Side-chain requirements of a minibinder against the protease Prp

A cysteine lying close to a histidine was the most distinctive residue of the site examined on the target, the ribosomal processing cysteine protease Prp from Erysipelotrichaceae. All structures and binding effects described here were computed, not measured.

Target sequence: MIHIAVNESNHRIVDLEIKGHAGSDVYGHDLVCAVVSGIGTGLCNALDELCGVKDIVVEEGHISIHIQHPSERTELILRTGLIQLQTAMEANRKFIIIKISEV

Starting design, a 77-residue minibinder: SNDSSSEAIDAAIADLKRQVRDIKENGPKSKRELLDAIFEVDLLLTLTDPSDEQREELRSLMKELPELLKEYNKANQ

This is the structural model for those sequences.
Amino acid sequence: MIHIAVNESNHRIVDLEIKGHAGSDVYGHDLVCAVVSGIGTGLCNALDELCGVKDIVVEEGHISIHIQHPSERTELILRTGLIQLQTAMEANRKFIIIKISEV
Amino acid sequence: SNDSSSEAIDAAIADLKRQVRDIKENGPKSKRELLDAIFEVDLLLTLTDPSDEQREELRSLMKELPELLKEYNKANQ
Repeated sequence: MIHIAVNESNHRIVDLEIKGHAGSDVYGHDLVCAVVSGIGTGLCNALDELCGVKDIVVEEGHISIHIQHPSERTELILRTGLIQLQTAMEANRKFIIIKISEV
Repeated sequence: SNDSSSEAIDAAIADLKRQVRDIKENGPKSKRELLDAIFEVDLLLTLTDPSDEQREELRSLMKELPELLKEYNKANQ
């Protein structure tokens, strides 16, 4: 199960976190994990290169993005990433949960 | 064949190890270099069928690369 948590403040995304993986097996598996990882990594690269976002953590089974200074540009990029993750969820409902919260 | 797949995984691991060594000695070229390396390790673990030995090497890289990213972020504050 992949858990995606999004926190909003003043109508802008301030946190996006992707956690979890399936892998009880020693070798290969999950196209769903690969899709989510690709969207998440691409989102990190875009935020870094286009917005200079510094608070990016990437570890095995964990991507976390924090936005210190939300802007129209960060919101557009993050909202695009969220739409892509929701697209992956629609095709893989048993494996992806997205929770959006106001903070 | 299956031998071709294992050779491709070995080549990718060897390249990643060389890249990590260079990053440690000379610093990363960019944050993207570190993020893309982490992504490549993740893909090898999720989309290929590495041997137990290859998987241990990939797990070691997956421990090391996030630490290098943390160091990069700290140095570029």

In the starting model, the binder's second helix lay along the target helix bearing this cysteine, Cys33, with hydrophobic contacts along its length and two salt bridges at one end. Its third helix followed the target strand from Ile56 to Glu59. Each variant was made by substituting binder residues in the best design so far, the incumbent, and was compared with that design.

(1) The Arg32 to His variant was predicted to bind less tightly than the incumbent. Arginine, on the second helix, had rested against target Asn45 and formed a salt bridge with Glu49. Histidine touched and hydrogen-bonded to both, and binder Leu35 gained contact with Asn45. These interactions apparently did not compensate for replacing a charged side chain with a largely neutral one.

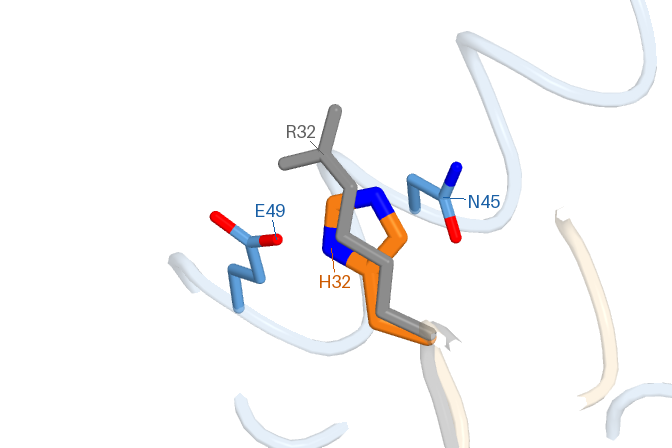
Arg32 to His, with the old side chain in gray, the new one in orange, and target Asn45 and Glu49 in blue. Each close-up shows one of several predicted models, with close polar atoms joined by dashes; the description keeps to bonds found in a majority of the models.

(2) Leu47 to Tyr left the binder's predicted hold on the target far looser. Leucine had sat against target Leu31 and Ala34, whereas the variant could not be placed reliably. The longer, hydroxyl-bearing side chain may have suited this small hydrophobic patch poorly.

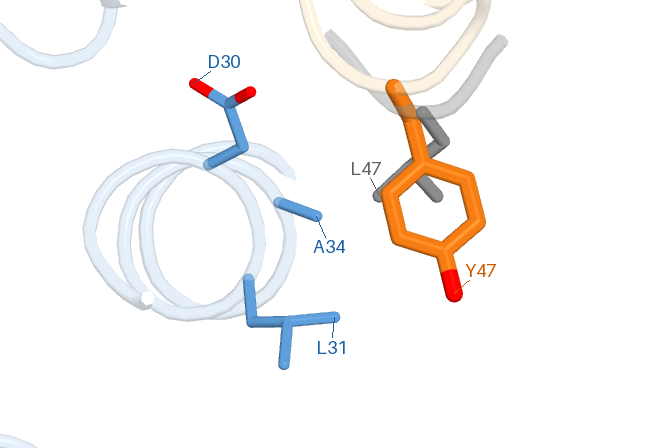
Leu47 to Tyr, near target Asp30, Leu31 and Ala34.

(3) With Thr46 changed to Phe, the binder was expected to bind better, and this variant became the incumbent. Threonine had only grazed target Asp30 and Ala34. The phenyl ring lay against both and also reached His21, Ala22, Gly23 and Cys33, suggesting that it filled space beside the cysteine that the short side chain had left empty.

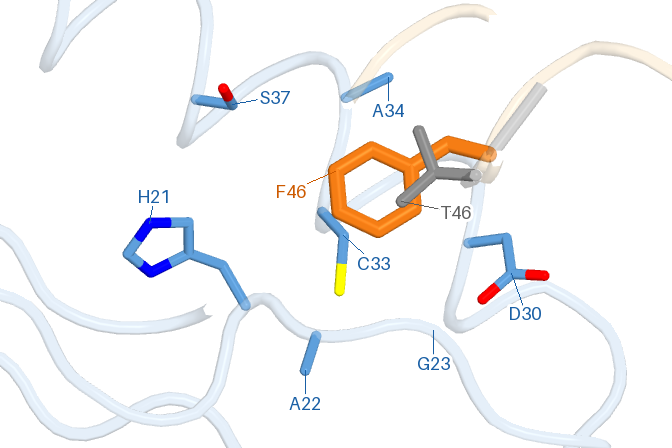
Thr46 to Phe, among target His21, Ala22, Gly23, Asp30, Cys33 and Ala34.

(4) The variant combining Leu35 to Met with Leu47 to Phe was predicted to bind less tightly. Met35 kept target Asn45 and Val58 but exchanged Cys44 for Thr41, while Phe47 touched Leu31 as well as Ala34. Binder Asp42 gained packing against target Ser37, but Asp36, Phe39 and Leu43 lost their respective contacts with target Asn45, Thr41 and Ala34. The helix may have been seated less well, although neither substitution could be blamed alone.

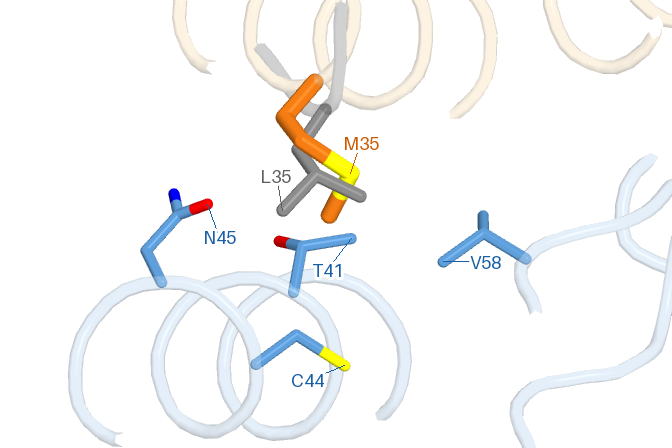
Leu35 to Met, with target Thr41, Cys44, Asn45 and Val58.

(5) Leu35 to Phe left the computed hold about as it was, and leucine was retained. The ring preserved contacts with target Cys44, Asn45 and Val58 and added Ile56, but binder Asn73 lost its hydrogen bond to the Ile56 backbone. The gain and the loss may have offset each other.

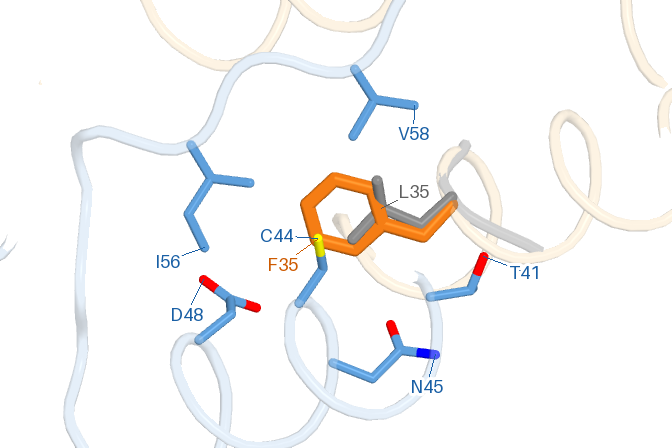
Leu35 to Phe, beside target Cys44, Asn45, Ile56 and Val58.

(6) With Phe39 changed to Arg, the binder was expected to bind far worse. Phenylalanine had covered Ser37, Gly38 and Thr41 on the target helix, and no dependable arrangement emerged with arginine. A glycine exposes a flat stretch of helix on which a ring can lie, and burying a charge there was probably costly.

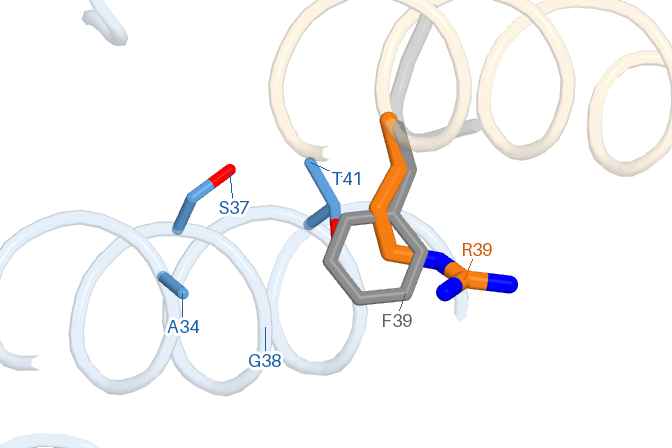
Phe39 to Arg, with target Ala34, Ser37, Gly38 and Thr41.

(7) The variant pairing Asp36 to Tyr with Leu47 to Phe was predicted to bind far less tightly. In the incumbent, Asp36 hydrogen-bonded to target Asn45 and Leu47 touched Ala34; the variant gave no trustworthy complex. Because Phe47 had been accommodated in variant 4, suspicion fell on the bulky tyrosine, but its effect was not isolated.

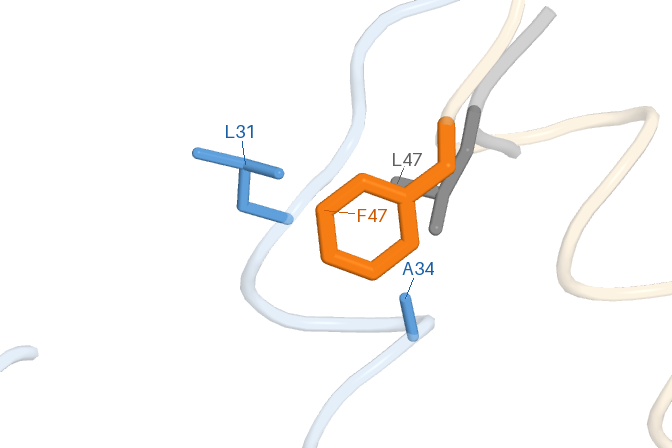
Leu47 to Phe, next to target Leu31 and Ala34.

(8) Lys31 to His together with Arg32 to Leu left the predicted hold far looser. The original residues had formed salt bridges with target Asp48 and Glu49, respectively, and the variant's position on the target was uncertain. Removing both positive charges opposite this acidic pair was a plausible cause, though the two contributions could not be separated.

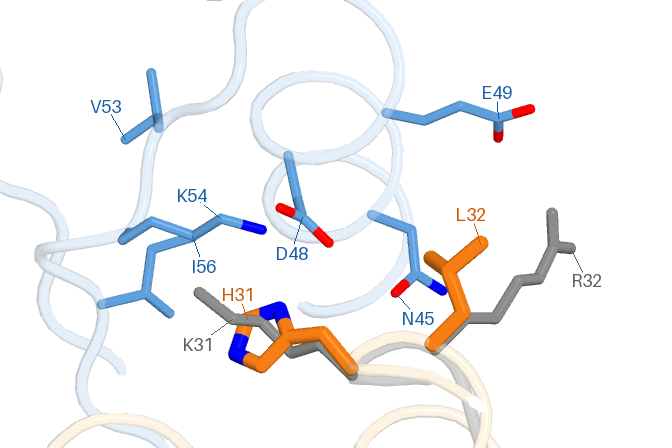
Lys31 to His and Arg32 to Leu, near target Asn45, Asp48 and Glu49.

(9) With Lys31 changed to Met and Glu71 to Ala, the binder was expected to bind far better, and both substitutions were carried forward. Methionine gave up the salt bridge to target Asp48 but still lay against that residue and reached Lys54 and Ile56. Binder Asn73 gained a hydrogen bond to the Lys54 backbone, while Phe46 lost touch with target Ala22 and Gly23. Position 71, on the third helix, had no persistent target contact before or after. Nonpolar packing by methionine was therefore the more visible explanation, but an indirect contribution from helix-favoring alanine could not be excluded.

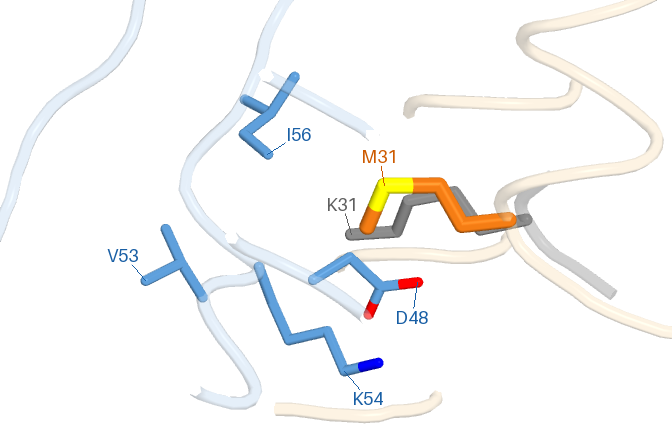
Lys31 to Met, among target Asp48, Val53, Lys54 and Ile56.

(10) The Phe46 to Leu variant was predicted to bind about as well as the incumbent and was not adopted. Leucine kept target Cys33 and Ala34 and touched Asp30 in place of His21. A sizeable hydrophobic side chain thus seemed sufficient here, even without an aromatic ring.

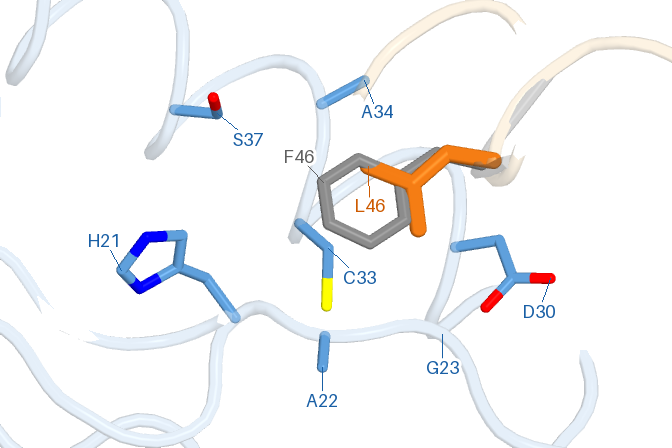
Phe46 to Leu, with target His21, Asp30, Cys33 and Ala34.

(11) Leu35 to Met combined with Phe46 to Trp left the modelled hold looser. Methionine added target Thr41 to the contacts leucine had made, while tryptophan kept His21 and Cys33 but traded Ala34 for Asp30. These contacts did not clearly explain the decline. Both variants containing Met35 had fared worse, but each also carried another substitution.

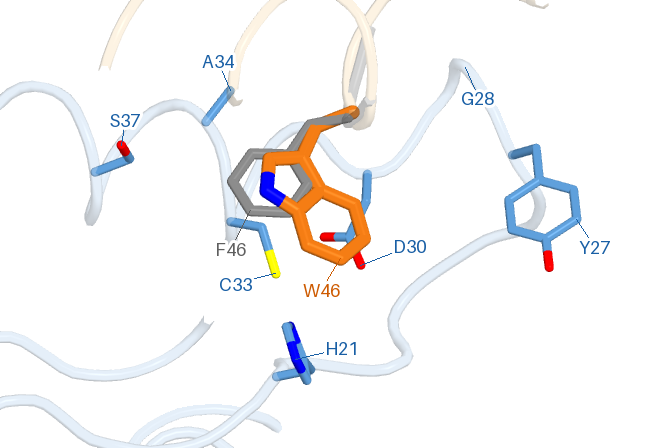
Phe46 to Trp, beside target His21, Asp30, Cys33 and Ala34.

(12) With Arg59 changed to Glu, the binder was expected to bind about the same, so arginine stayed. This third-helix residue had only brushed target Tyr27 and Glu60, and glutamate made no lasting contact. Its peripheral position probably explained the tolerance of a reversed charge.

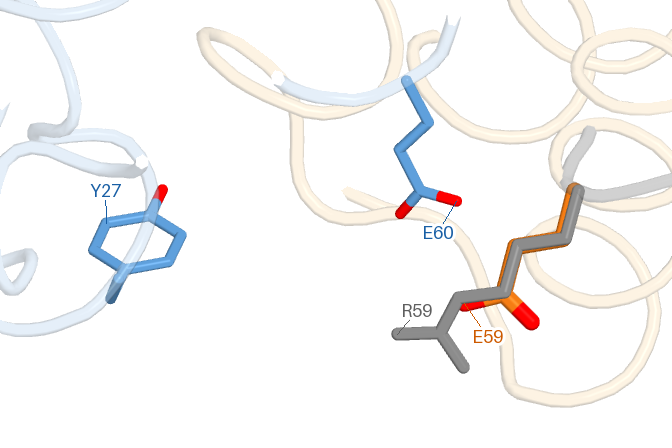
Arg59 to Glu, with target Tyr27 and Glu60.

(13) The Pro66 to Ser variant was predicted to bind more tightly and became the incumbent. Proline had rested on target Val58 and Glu59; serine kept the Glu59 contact and hydrogen-bonded to the Val58 backbone. Binder Asp42, Phe46 and Arg59 gained packing against target Ser37, Ala22 and Glu60, respectively, while Phe39 lost Thr41. The benefit may have come from satisfying an exposed backbone group on the strand, from relieving the third helix of a proline, or from both.

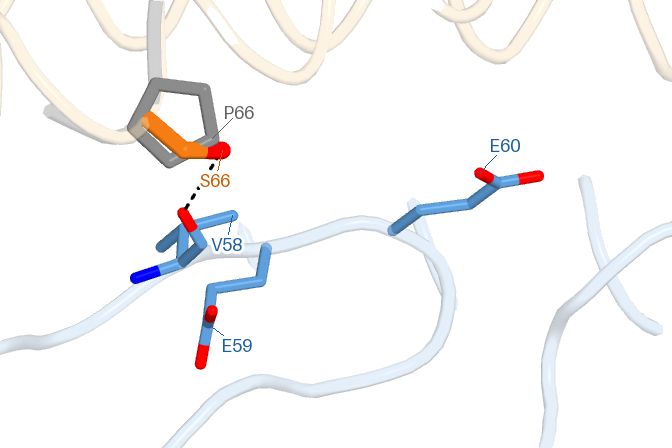
Pro66 to Ser, alongside target Val58, Glu59 and Glu60.

(14) Met31 to Lys together with Arg32 to Lys left the predicted hold far looser. Lys31 recovered the salt bridge to target Asp48 and bonded to the Val53 backbone, but relinquished Lys54 and Ile56. Lys32 scarcely reached the target, and the Glu49 salt bridge disappeared. Binder Asn73 and Leu47 also lost target Lys54 and Leu31, respectively, although Phe39 regained Thr41. Positive charge alone appeared insufficient at this pair of positions.

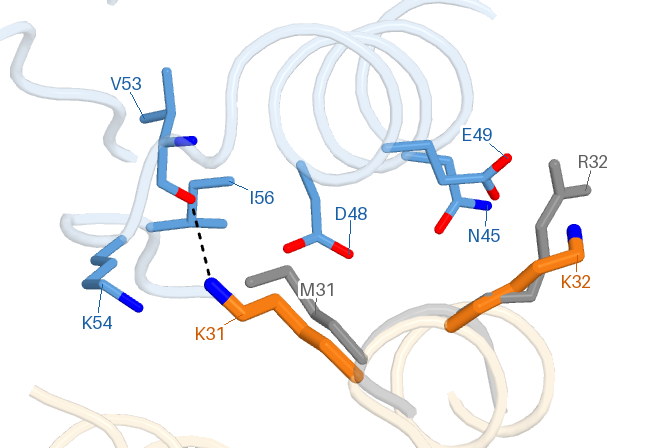
Met31 to Lys and Arg32 to Lys, with target Asn45, Asp48, Glu49, Val53, Lys54 and Ile56.

(15) With Phe39 changed to Asn, the binder was expected to bind worse. Asparagine made only glancing contact with target Ser37 and Gly38, which the ring had covered, and binder Asp42 and Leu47 lost packing against Ser37 and Leu31, respectively. Taken with variant 6, this suggested a need for a broad nonpolar surface here.

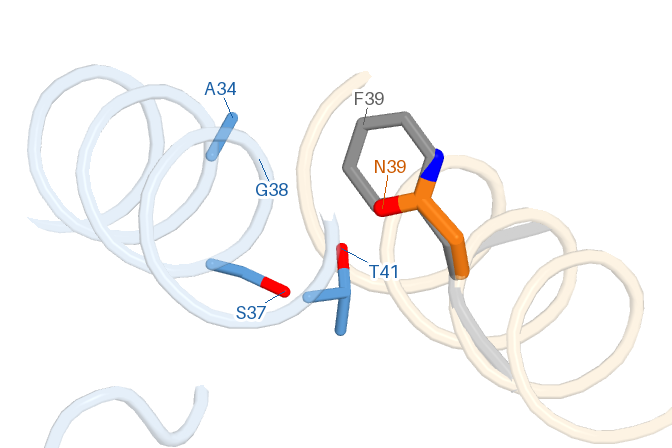
Phe39 to Asn, near target Ala34, Ser37, Gly38 and Thr41.

(16) The Asp36 to Thr variant was predicted to match the incumbent, approximately, and was not kept. Threonine lost the hydrogen bond to target Asn45 and formed no consistent contact in its place. That bond therefore seemed dispensable, and its loss alone was unlikely to explain variant 7.

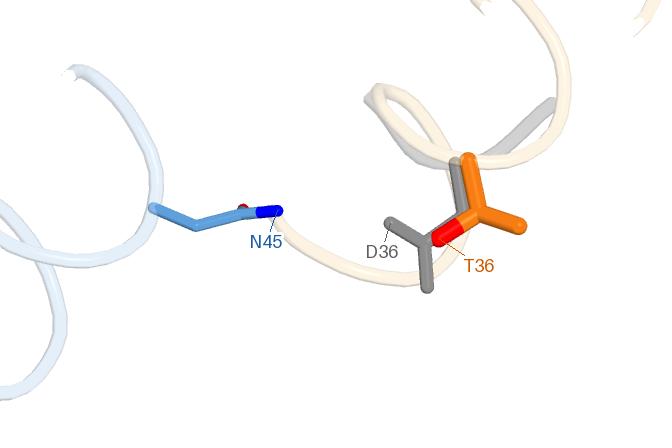
Asp36 to Thr, with target Asn45.

(17) Lys70 to Phe left the computed hold essentially unchanged, and lysine was retained. Lysine, on the third helix, had lain against target Glu59 in a salt bridge, whereas the ring merely skimmed Val57. The ion pair probably contributed little, as is common where water competes for the charges.

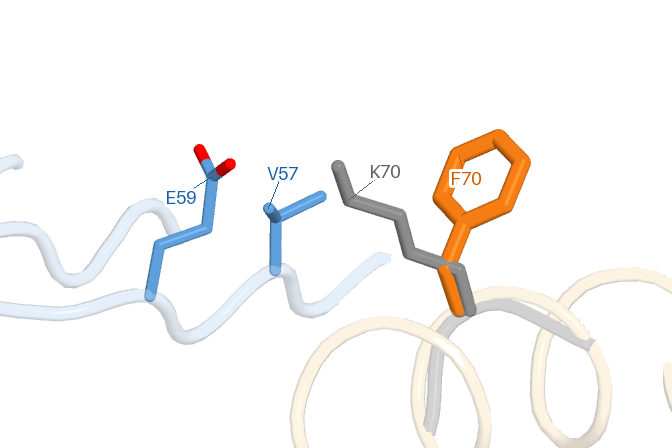
Lys70 to Phe, beside target Val57 and Glu59.

The best design overall was variant 13, which carried Lys31 to Met, Thr46 to Phe, Pro66 to Ser and Glu71 to Ala. It was predicted to bind far better than the starting design, and its interface was modelled with confidence.

Final sequence: SNDSSSEAIDAAIADLKRQVRDIKENGPKSMRELLDAIFEVDLLLFLTDPSDEQREELRSLMKELSELLKAYNKANQ

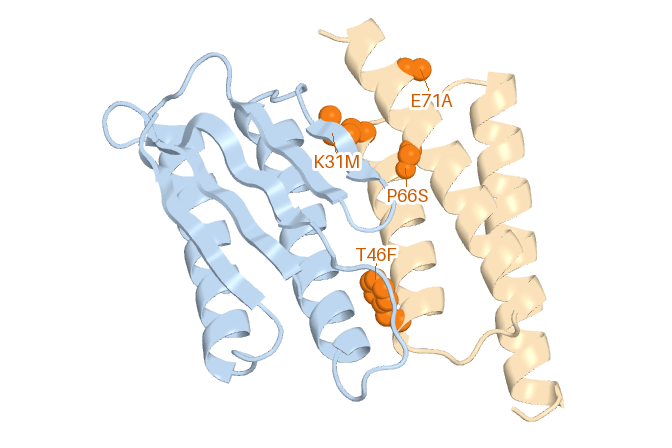
The whole final complex, with the target in pale blue, the binder in pale orange and the side chains that differ from the start as orange spheres.

Taken together, the predictions favored a hydrophobic face on the binder's second helix: Phe or Leu at position 46 beside target Cys33, Phe at 39 over Ser37 and Gly38, Leu or Phe at 35 against Cys44 and Val58, and Leu at 47 against Leu31 and Ala34. At the other end of that face they favored Arg at 32, paired with target Glu49, and Met at 31, reaching Lys54 and Ile56, although the gain with methionine was seen only alongside Ala71. On the third helix they preferred Ser to Pro at 66, where serine joined binder Asn73 in hydrogen-bonding to the target backbone. Binder positions 36, 59 and 70 each tolerated a change of charge.

The predictions disfavored Arg or Asn at binder position 39, Tyr at 47, and every variant that replaced Arg32. Met35, Tyr36, Trp46 and Phe47 warranted caution, although each was tested only with another substitution. In general, the models favored well-fitted nonpolar side chains along the target helix, supported by an arginine salt bridge and by hydrogen bonds to the backbone of the neighboring strand.